# Minibinder variants against a Bacillus DUF3850 protein

The target is a DUF3850 domain-containing protein from Bacillus. The site covers its N-terminal strand, neighboring strands and loops, and its C-terminal tail.

Target sequence: MIVHHLKILPEEFEAISKGAAEVTVSENIYKAKDVLCLHEWKGECTKRVIEVLVLDRRQSLTPGLIVLKIEKMKEGENNSDLFK

Starting binder, 94 residues: SSEEADRIILQFQRYFVSKGGDVYEIVLEVIRDNDFSEDNLADLIQAAVSYLRFAGEDARDIVRRLGRVMREAGVPEDVVRSVVRILEEKYVND

The two are predicted to dock like this:
């Protein structure tokens, strides 16, 4: 399991918060069972972060893009108390 | 186990995000404190690569510095070379 850190726009962040099931990426380094740590980016990091599980991937109709099927991780799930 | 290693990797990734400290020092401590298999070590190191790339560091410099971290942590040289090769193929040599 690899954890990937990605920048997403505020509108994408909001859509994923509301249950959007896909995200589009430009690299072929993501695999099923990996985790995406999605950082909201509005000219700089806003500190809002969503963790999602990669379920599957497929080629986009747009060349050079890959669509990842994702599932939002439950709040508190896999959170660590090591930081406290 | 592989599940236990995955939990540790995820916990320390969240630590990187929250602490904002020296990622290379954190990775060193994580490797020293845990007995990772080669595969789980590669997963940990790739997560560190992903965060450091996100933070704007150059992939070639990241791989070189993480190679040093693994050696400093006492990872056997054959394992270090195997992991570095994976990183180079995946993040440096397209």
């Amino acid at each position: 399991m690899i954890v990937h850190h990605l920048k997403i726009l505020p509108e994408e962040f909001e859509a994923i918060s509301k249950g959007a099931a896909e995200v589009t990426v430009s690299e072929n380094i993501y695999k099923a069972k990996d985790v995406l740590c999605l950082h909201e980016w509005k000219g700089e990091c806003t500190k809002r972060v969503i963790e999602v599980l990669v379920l599957d991937r497929r080629q986009s109709l747009t060349p050079g893009l890959i669509v990842l099927k994702i599932e939002k991780m439950k709040e508190g799930e896999n959170n660590s108390d090591l930081f406290k | 186990s592989s599940e236990e290693a995955d939990r540790i990797i995820l916990q320390f990734q969240r630590y990187f995000v929250s602490k904002g400290g020296d990622v290379y020092e954190i990775v060193l401590e994580v490797i020293r404190d845990n007995d990772f298999s080669e595969d789980n070590l590669a997963d940990l190191i790739q997560a560190a690569v992903s965060y450091l790339r996100f933070a704007g560091e150059d992939a070639r410099d990241i791989v070189r510095r993480l190679g040093r971290v693994m050696r400093e942590a006492g990872v056997p040289e054959d394992v270090v070379r195997s992991v570095v090769r994976i990183l180079e193929e995946k993040y440096v040599n397209d």

All structures and binding outcomes here are computed, and none is measured experimentally.

At the start, binder helix 3 runs along target M1 to K7, while helix 1 reaches across the sheet to the tail. Each step mutates the best design so far and is compared with it. Residues belong to the binder unless marked as the target's.

## The rim and the N-terminal strand

Step 1, D33R/K90N/D94Q, scores far above the starting design. Neither aspartate has a steady target contact, whereas R33 lies against target F83 and hydrogen-bonds to its backbone, and Q94 hydrogen-bonds to target E27. N90 keeps the contact with target I29, and Y15, E29 and V30 make new tail contacts. Shedding negative charge near an acidic tail and loop may help, though no mutation is isolated. All three carry forward.

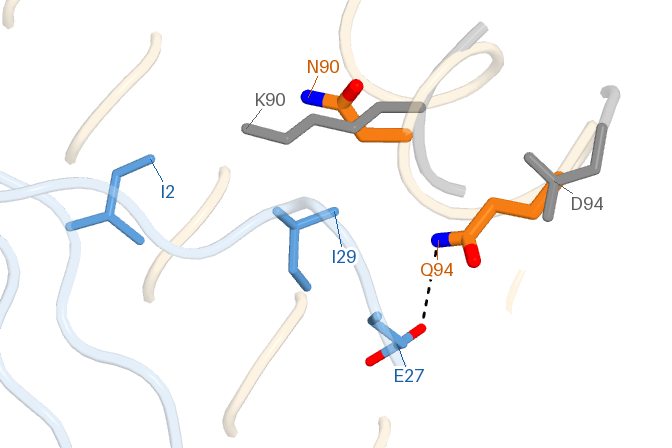
K90N and D94Q, with old side chains gray and new ones orange, beside target I2, E27 and I29 in blue. Each close-up shows one of several predicted models, with close polar atoms joined by dashes; the text counts only contacts that most of the models share.

In step 2, V30I/F54Q, predicted affinity is far lower. V30 normally touches target L82, and F54 covers target H5, L6, K7 and H39. The variant has no reliable placement. Trading a broad ring for a polar amide is a plausible cause, but V30I may contribute.

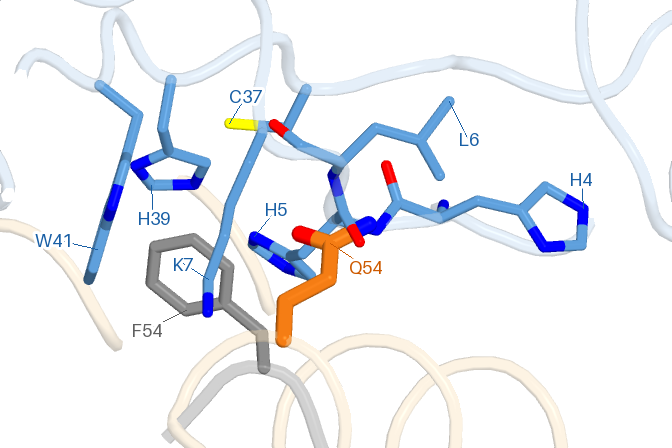
F54Q, overlaid on the earlier pose, with target H5, K7, H39 and W41.

Step 3, D43A/Y91R, underperforms badly in silico. Alanine cannot reproduce the D43 side-chain hydrogen bond to the target M1 backbone, and arginine puts a charge where Y91 meets hydrophobic target I29. Either could matter, but the modelled complex is too uncertain to tell.

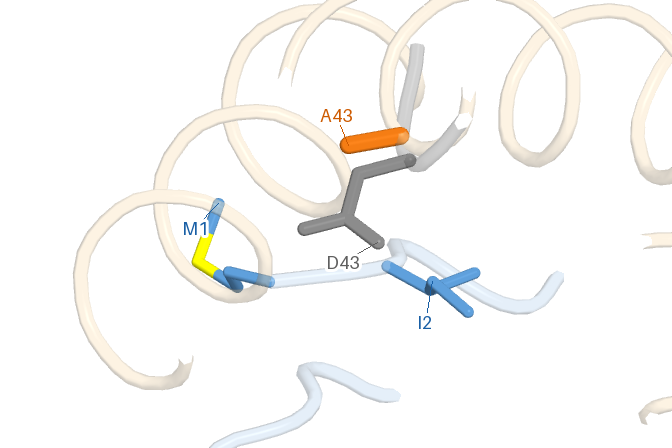
D43A, overlaid on the earlier pose, with target M1 and I2.

Step 4, L10W/F12W/D43W, is expected to reduce affinity sharply. Beforehand, L10 sits against target M1 and V35, F12 grazes target L82, and D43 holds the target's N-terminus. Three tryptophans may be too bulky for these spaces, and no dependable pose emerges.

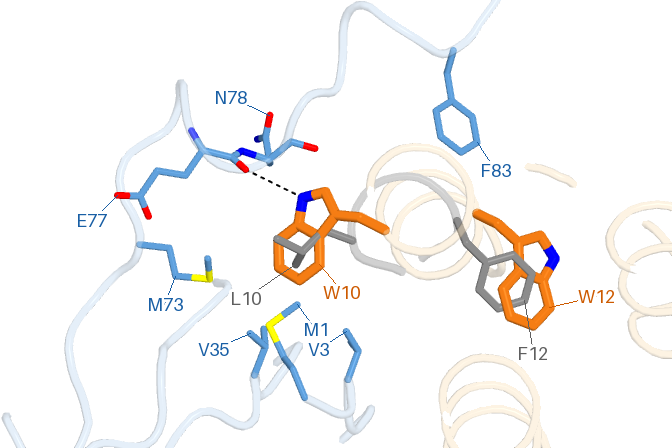
L10W and F12W with target M1, V3, V35, M73 and F83.

Step 5, Q13T/D43W, scores far below the best design so far. The shorter T13 loses glutamine's hydrogen bond to target H5 and only skims the sheet. W43 gives up the contacts with target M1 and I2. Both losses fall on the same target strand and may add up.

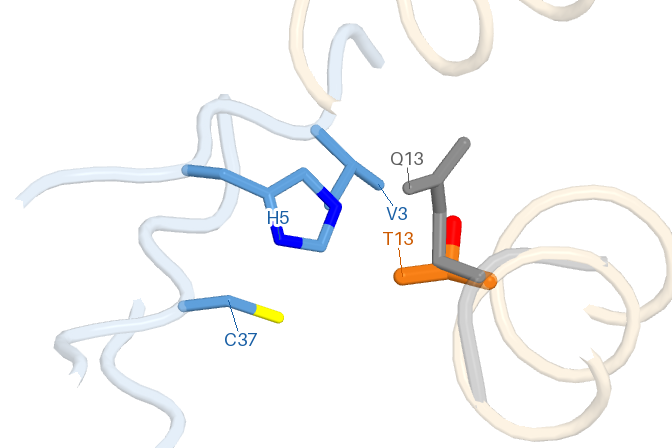
Q13T beside target V3, H5 and C37.

## The target's I29 loop

With N90F in step 6, predicted affinity is much lower. Asparagine rests on target I29, whereas phenylalanine only brushes target I29 and K31. The Q94 hydrogen bond to target E27 also disappears, along with some helix 3 packing. The ring seems to fit poorly despite having a hydrophobic neighbor.

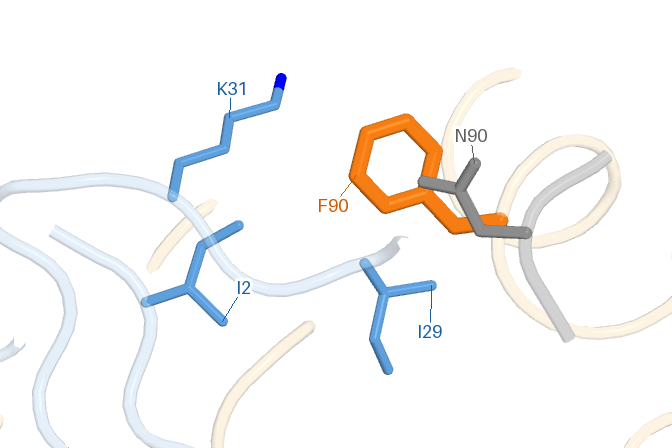
N90F near target I2, I29 and K31.

## The sheet face and the tail

Step 7, L10F/R33K, underperforms by a wide margin in silico. It replaces the leucine on target M1 and V35 and the arginine on target F83. Crowding by the ring or poorer hydrogen bonding by lysine could be responsible, but there is no trustworthy pose to check.

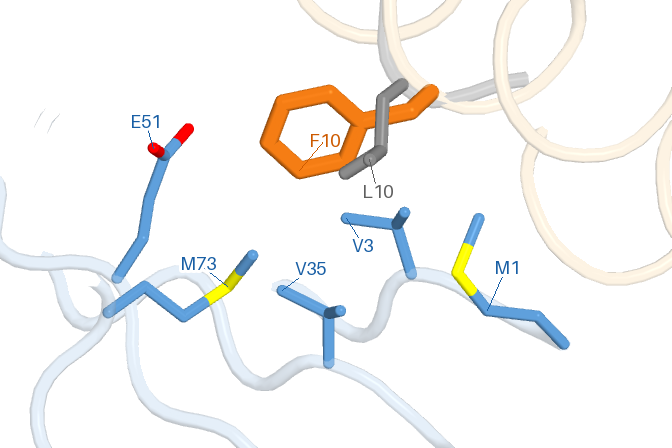
L10F with target M1, V3, V35, E51 and M73.

Step 8, R14W/Y15F/Y51F, is expected to reduce affinity greatly. Tryptophan cannot keep the R14 salt bridge to target E51, and the tyrosines on target L82 and H5 lose their hydroxyls. The charge pair is a natural suspect, although the variant cannot be placed reliably.

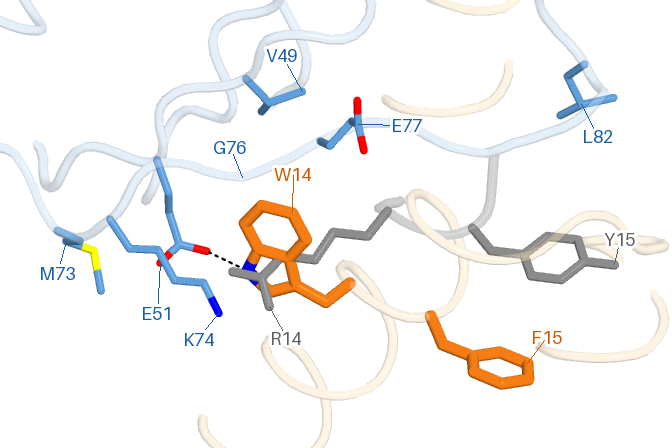
R14W and Y15F with target V49, E51, M73 and L82.

Step 9, Q13G/V17R, outperforms the best design so far in silico. V17 only skims the sheet, while R17 stretches over target C37, H39 and V49 and forms a salt bridge with target E51. G13 gives up glutamine's packing and its hydrogen bond to target H5. The gain may reflect the longer reach at 17, the room freed at 13, or both. The pair carries forward.

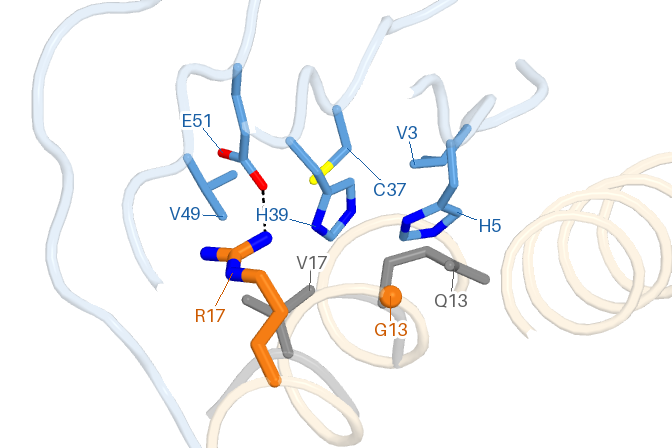
Q13G and V17R with target H5, C37, H39, V49 and E51.

Predicted affinity is lower for step 10, F12I/E29N/R33N. F12 had been touching target L82, and E29 and R33 target F83; none of their replacements makes a steady contact. Y15 also leaves target L82. Longer side chains may be needed to reach the tail.

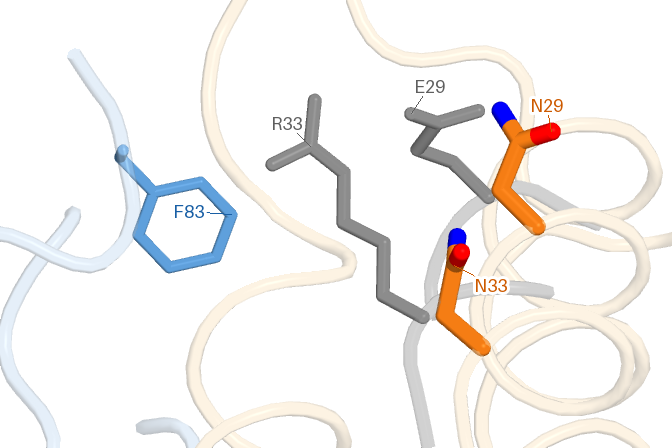
E29N and R33N near target F83.

Step 11, F54L, scores far below the best design so far. The phenylalanine lies among target H5, K7, H39 and W41, and with leucine the binder finds no convincing pose. This single mutation suggests that hydrophobicity alone is insufficient and that the ring-rich patch prefers a flat aromatic partner, consistent with step 2.

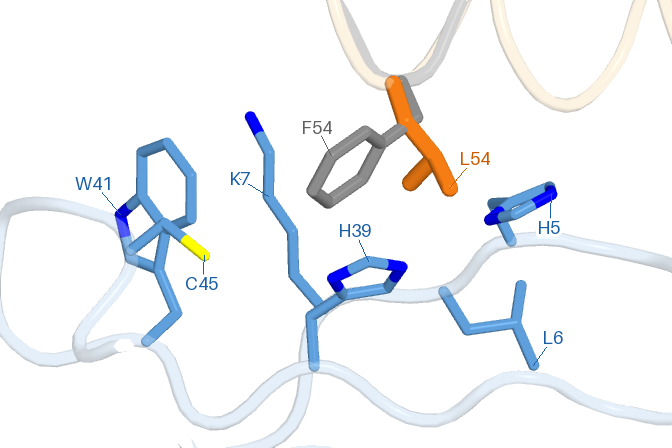
F54L, overlaid on the earlier pose, with target H5, K7, H39 and W41.

Step 12, R17I/D43F/Y51L, underperforms in silico. I17 loses the salt bridge to target E51, F43 loses the hydrogen bond to target M1, and L51 still touches target H5. The binder shifts, pairing the I17 backbone with that of target N79 and S80 while Y15, E29 and V30 release the tail. The new contacts apparently do not repay the old.

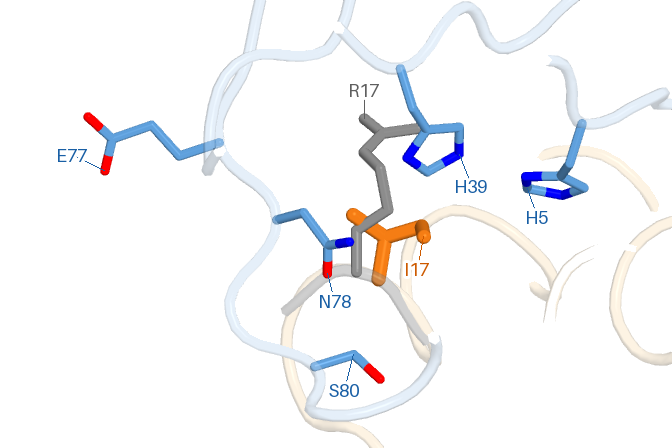
R17I, with the old binder overlaid on the new pose, near target H5, H39, N78 and S80.

For step 13, I8F/K19T, predicted affinity is much lower. F8 makes fuller contact with target L82 than isoleucine does, and T19 drops a faint contact with target S80. Elsewhere, V30 leaves target L82 and D6 loses its hydrogen bond to target M1. F8 may compete for the tail, but these changes hardly explain so large a drop.

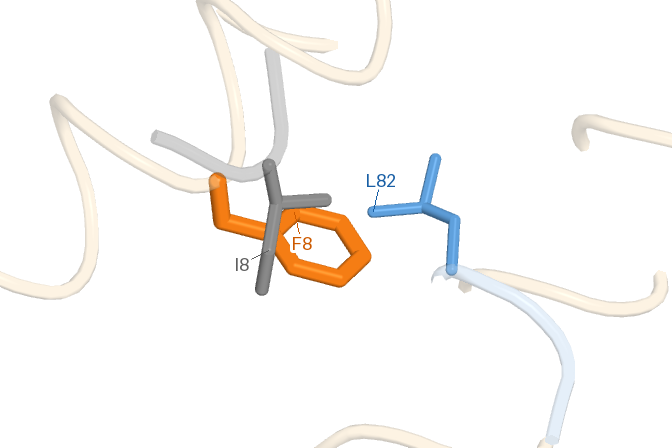
I8F beside target L82.

## The strand backbone and adjoining sheet

Step 14, A47S, is expected to enhance affinity. Alanine only grazes target I2, V3 and H5, whereas serine sits against target V3 and hydrogen-bonds to its backbone. The hydroxyl probably satisfies a polar backbone group while adding very little bulk. S47 carries forward.

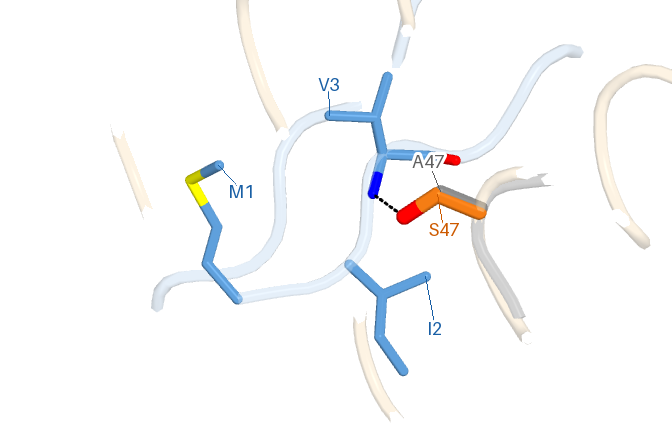
A47S beside target M1, I2 and V3.

Step 15, Y51W, scores level with the best design so far. Either ring rests on target H5, and contacts gained by G13 and R17 bring no clear benefit. The position appears to tolerate a larger aromatic. Y51 stays.

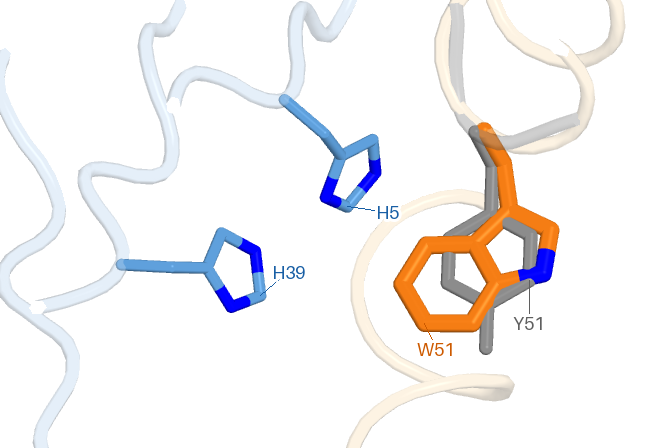
Y51W with target H5 and H39.

Step 16, R17V, leaves predicted affinity about unchanged. Valine touches target H39, replacing arginine's contacts with target C37 and V49 and its salt bridge to target E51. That bridge therefore looks dispensable here, perhaps because R14 already pairs with the same glutamate, so the step 9 gain cannot simply be credited to it. R17 stays.

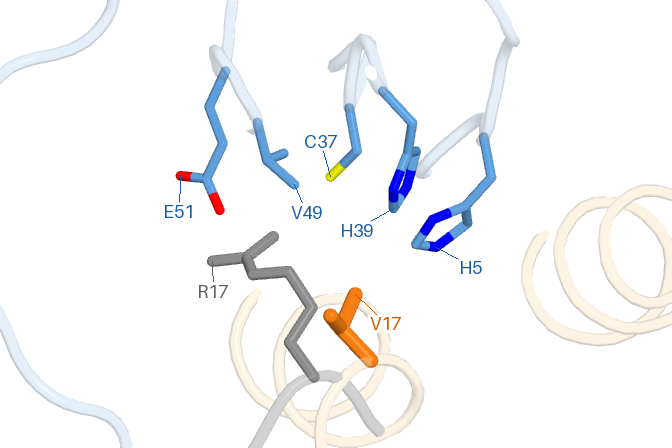
R17V with target H5, C37, H39, V49 and E51.

Step 17, R14P/S47N, underperforms heavily in silico. P14 loses the salt bridge to target E51, and proline may also distort helix 1. N47 hydrogen-bonds to the backbone of target M1 and V3, but the binder moves and D6 lets go of target M1. The two mutations' effects cannot be separated.

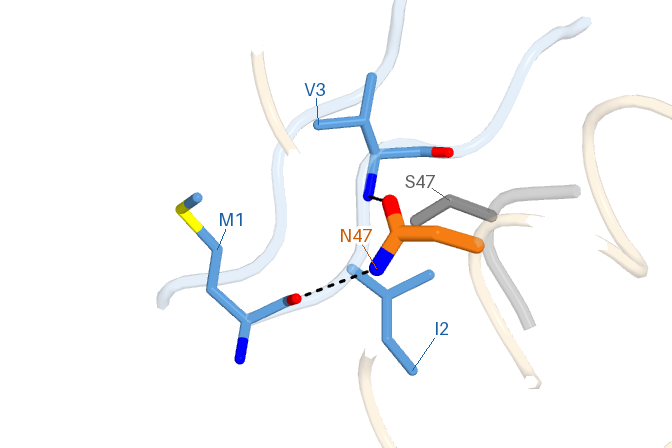
S47N beside target M1, I2 and V3.

## The target's termini and flanking loop

Step 18, I9Q/E29A/N90Q, is expected to reduce affinity. Q9 keeps isoleucine's contact with target M1 and adds a hydrogen bond to its backbone, but D6 loses its own. A29 no longer reaches target F83, and Q90 only brushes target I29. The net effect looks like an exchanged hydrogen bond and a looser rim.

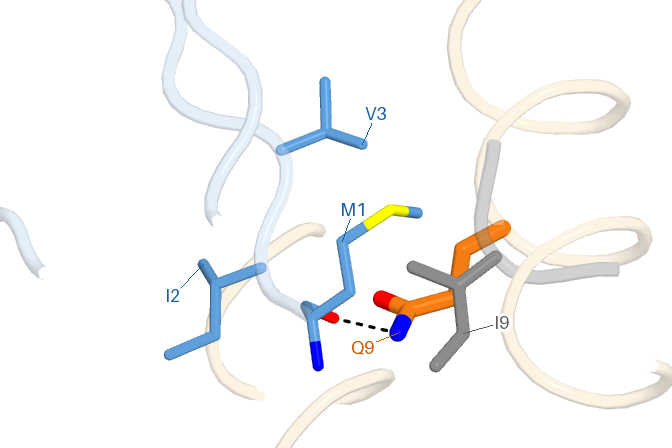
I9Q near target M1, I2 and V3.

Step 19, I8K/Y91E, scores below the best design so far. K8 trades a light touch on target L82 for a hydrogen bond to the target D81 backbone. E91 loses tyrosine's contact with target I29, and the R53 salt bridge to target E27 disappears. Added negative charge may be unwelcome beside this loop.

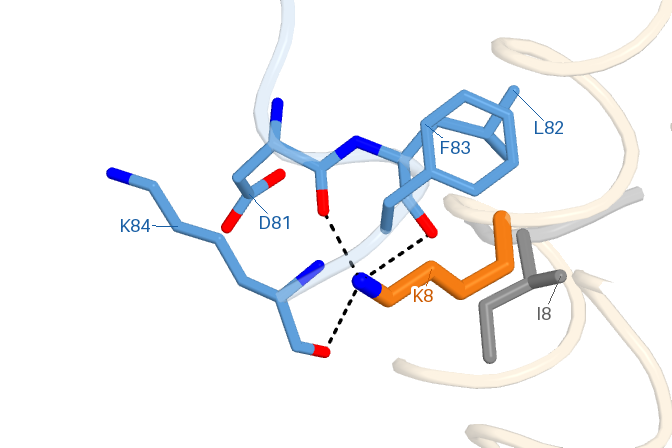
I8K with target D81, L82, F83 and K84.

## The whole interface

The best design overall comes from step 14. It carries Q13G/V17R/D33R/A47S/K90N/D94Q, has a confidently modelled interface, and scores far above the start.

Final sequence: SSEEADRIILQFGRYFRSKGGDVYEIVLEVIRRNDFSEDNLADLIQSAVSYLRFAGEDARDIVRRLGRVMREAGVPEDVVRSVVRILEENYVNQ

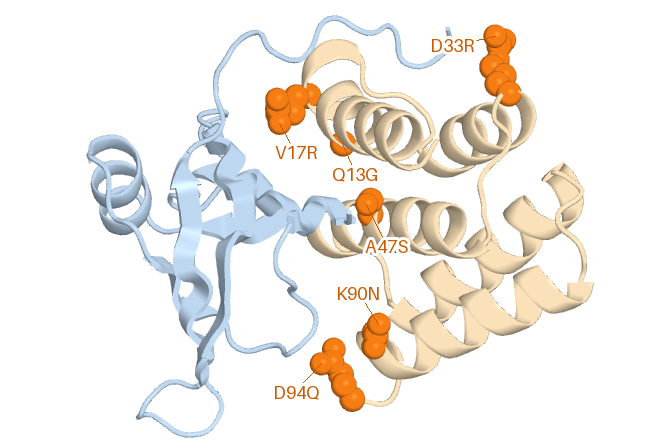
The final complex, with the target pale blue, the binder pale orange, and side chains that differ from the start as orange spheres.

The predictions favor a helix 3 that hydrogen-bonds to the target's N-terminal backbone through short polar side chains: D43, S47 and S50. Beside these, they favor phenylalanine at 54 on the target H5/H39 patch and accept tyrosine or tryptophan at 51. Single mutations support S47, F54 and N90 directly, while the case for D43 rests on combined changes.

With similarly indirect support, the predictions favor leucine at 10, arginine at 14 facing target E51, and Y91 on target I29. In the best model, Y15, E29, V30 and R33 hold target L82 and F83, while R53 and Q94 supply polar partners for target E27. With glycine at 13, position 17 accepts arginine or valine.

The predictions argue against leucine at 54 and phenylalanine at 90. More tentatively, they disfavor bulky rings at 10 or 43, proline at 14, an acid at 91, and shorter side chains facing the target's tail.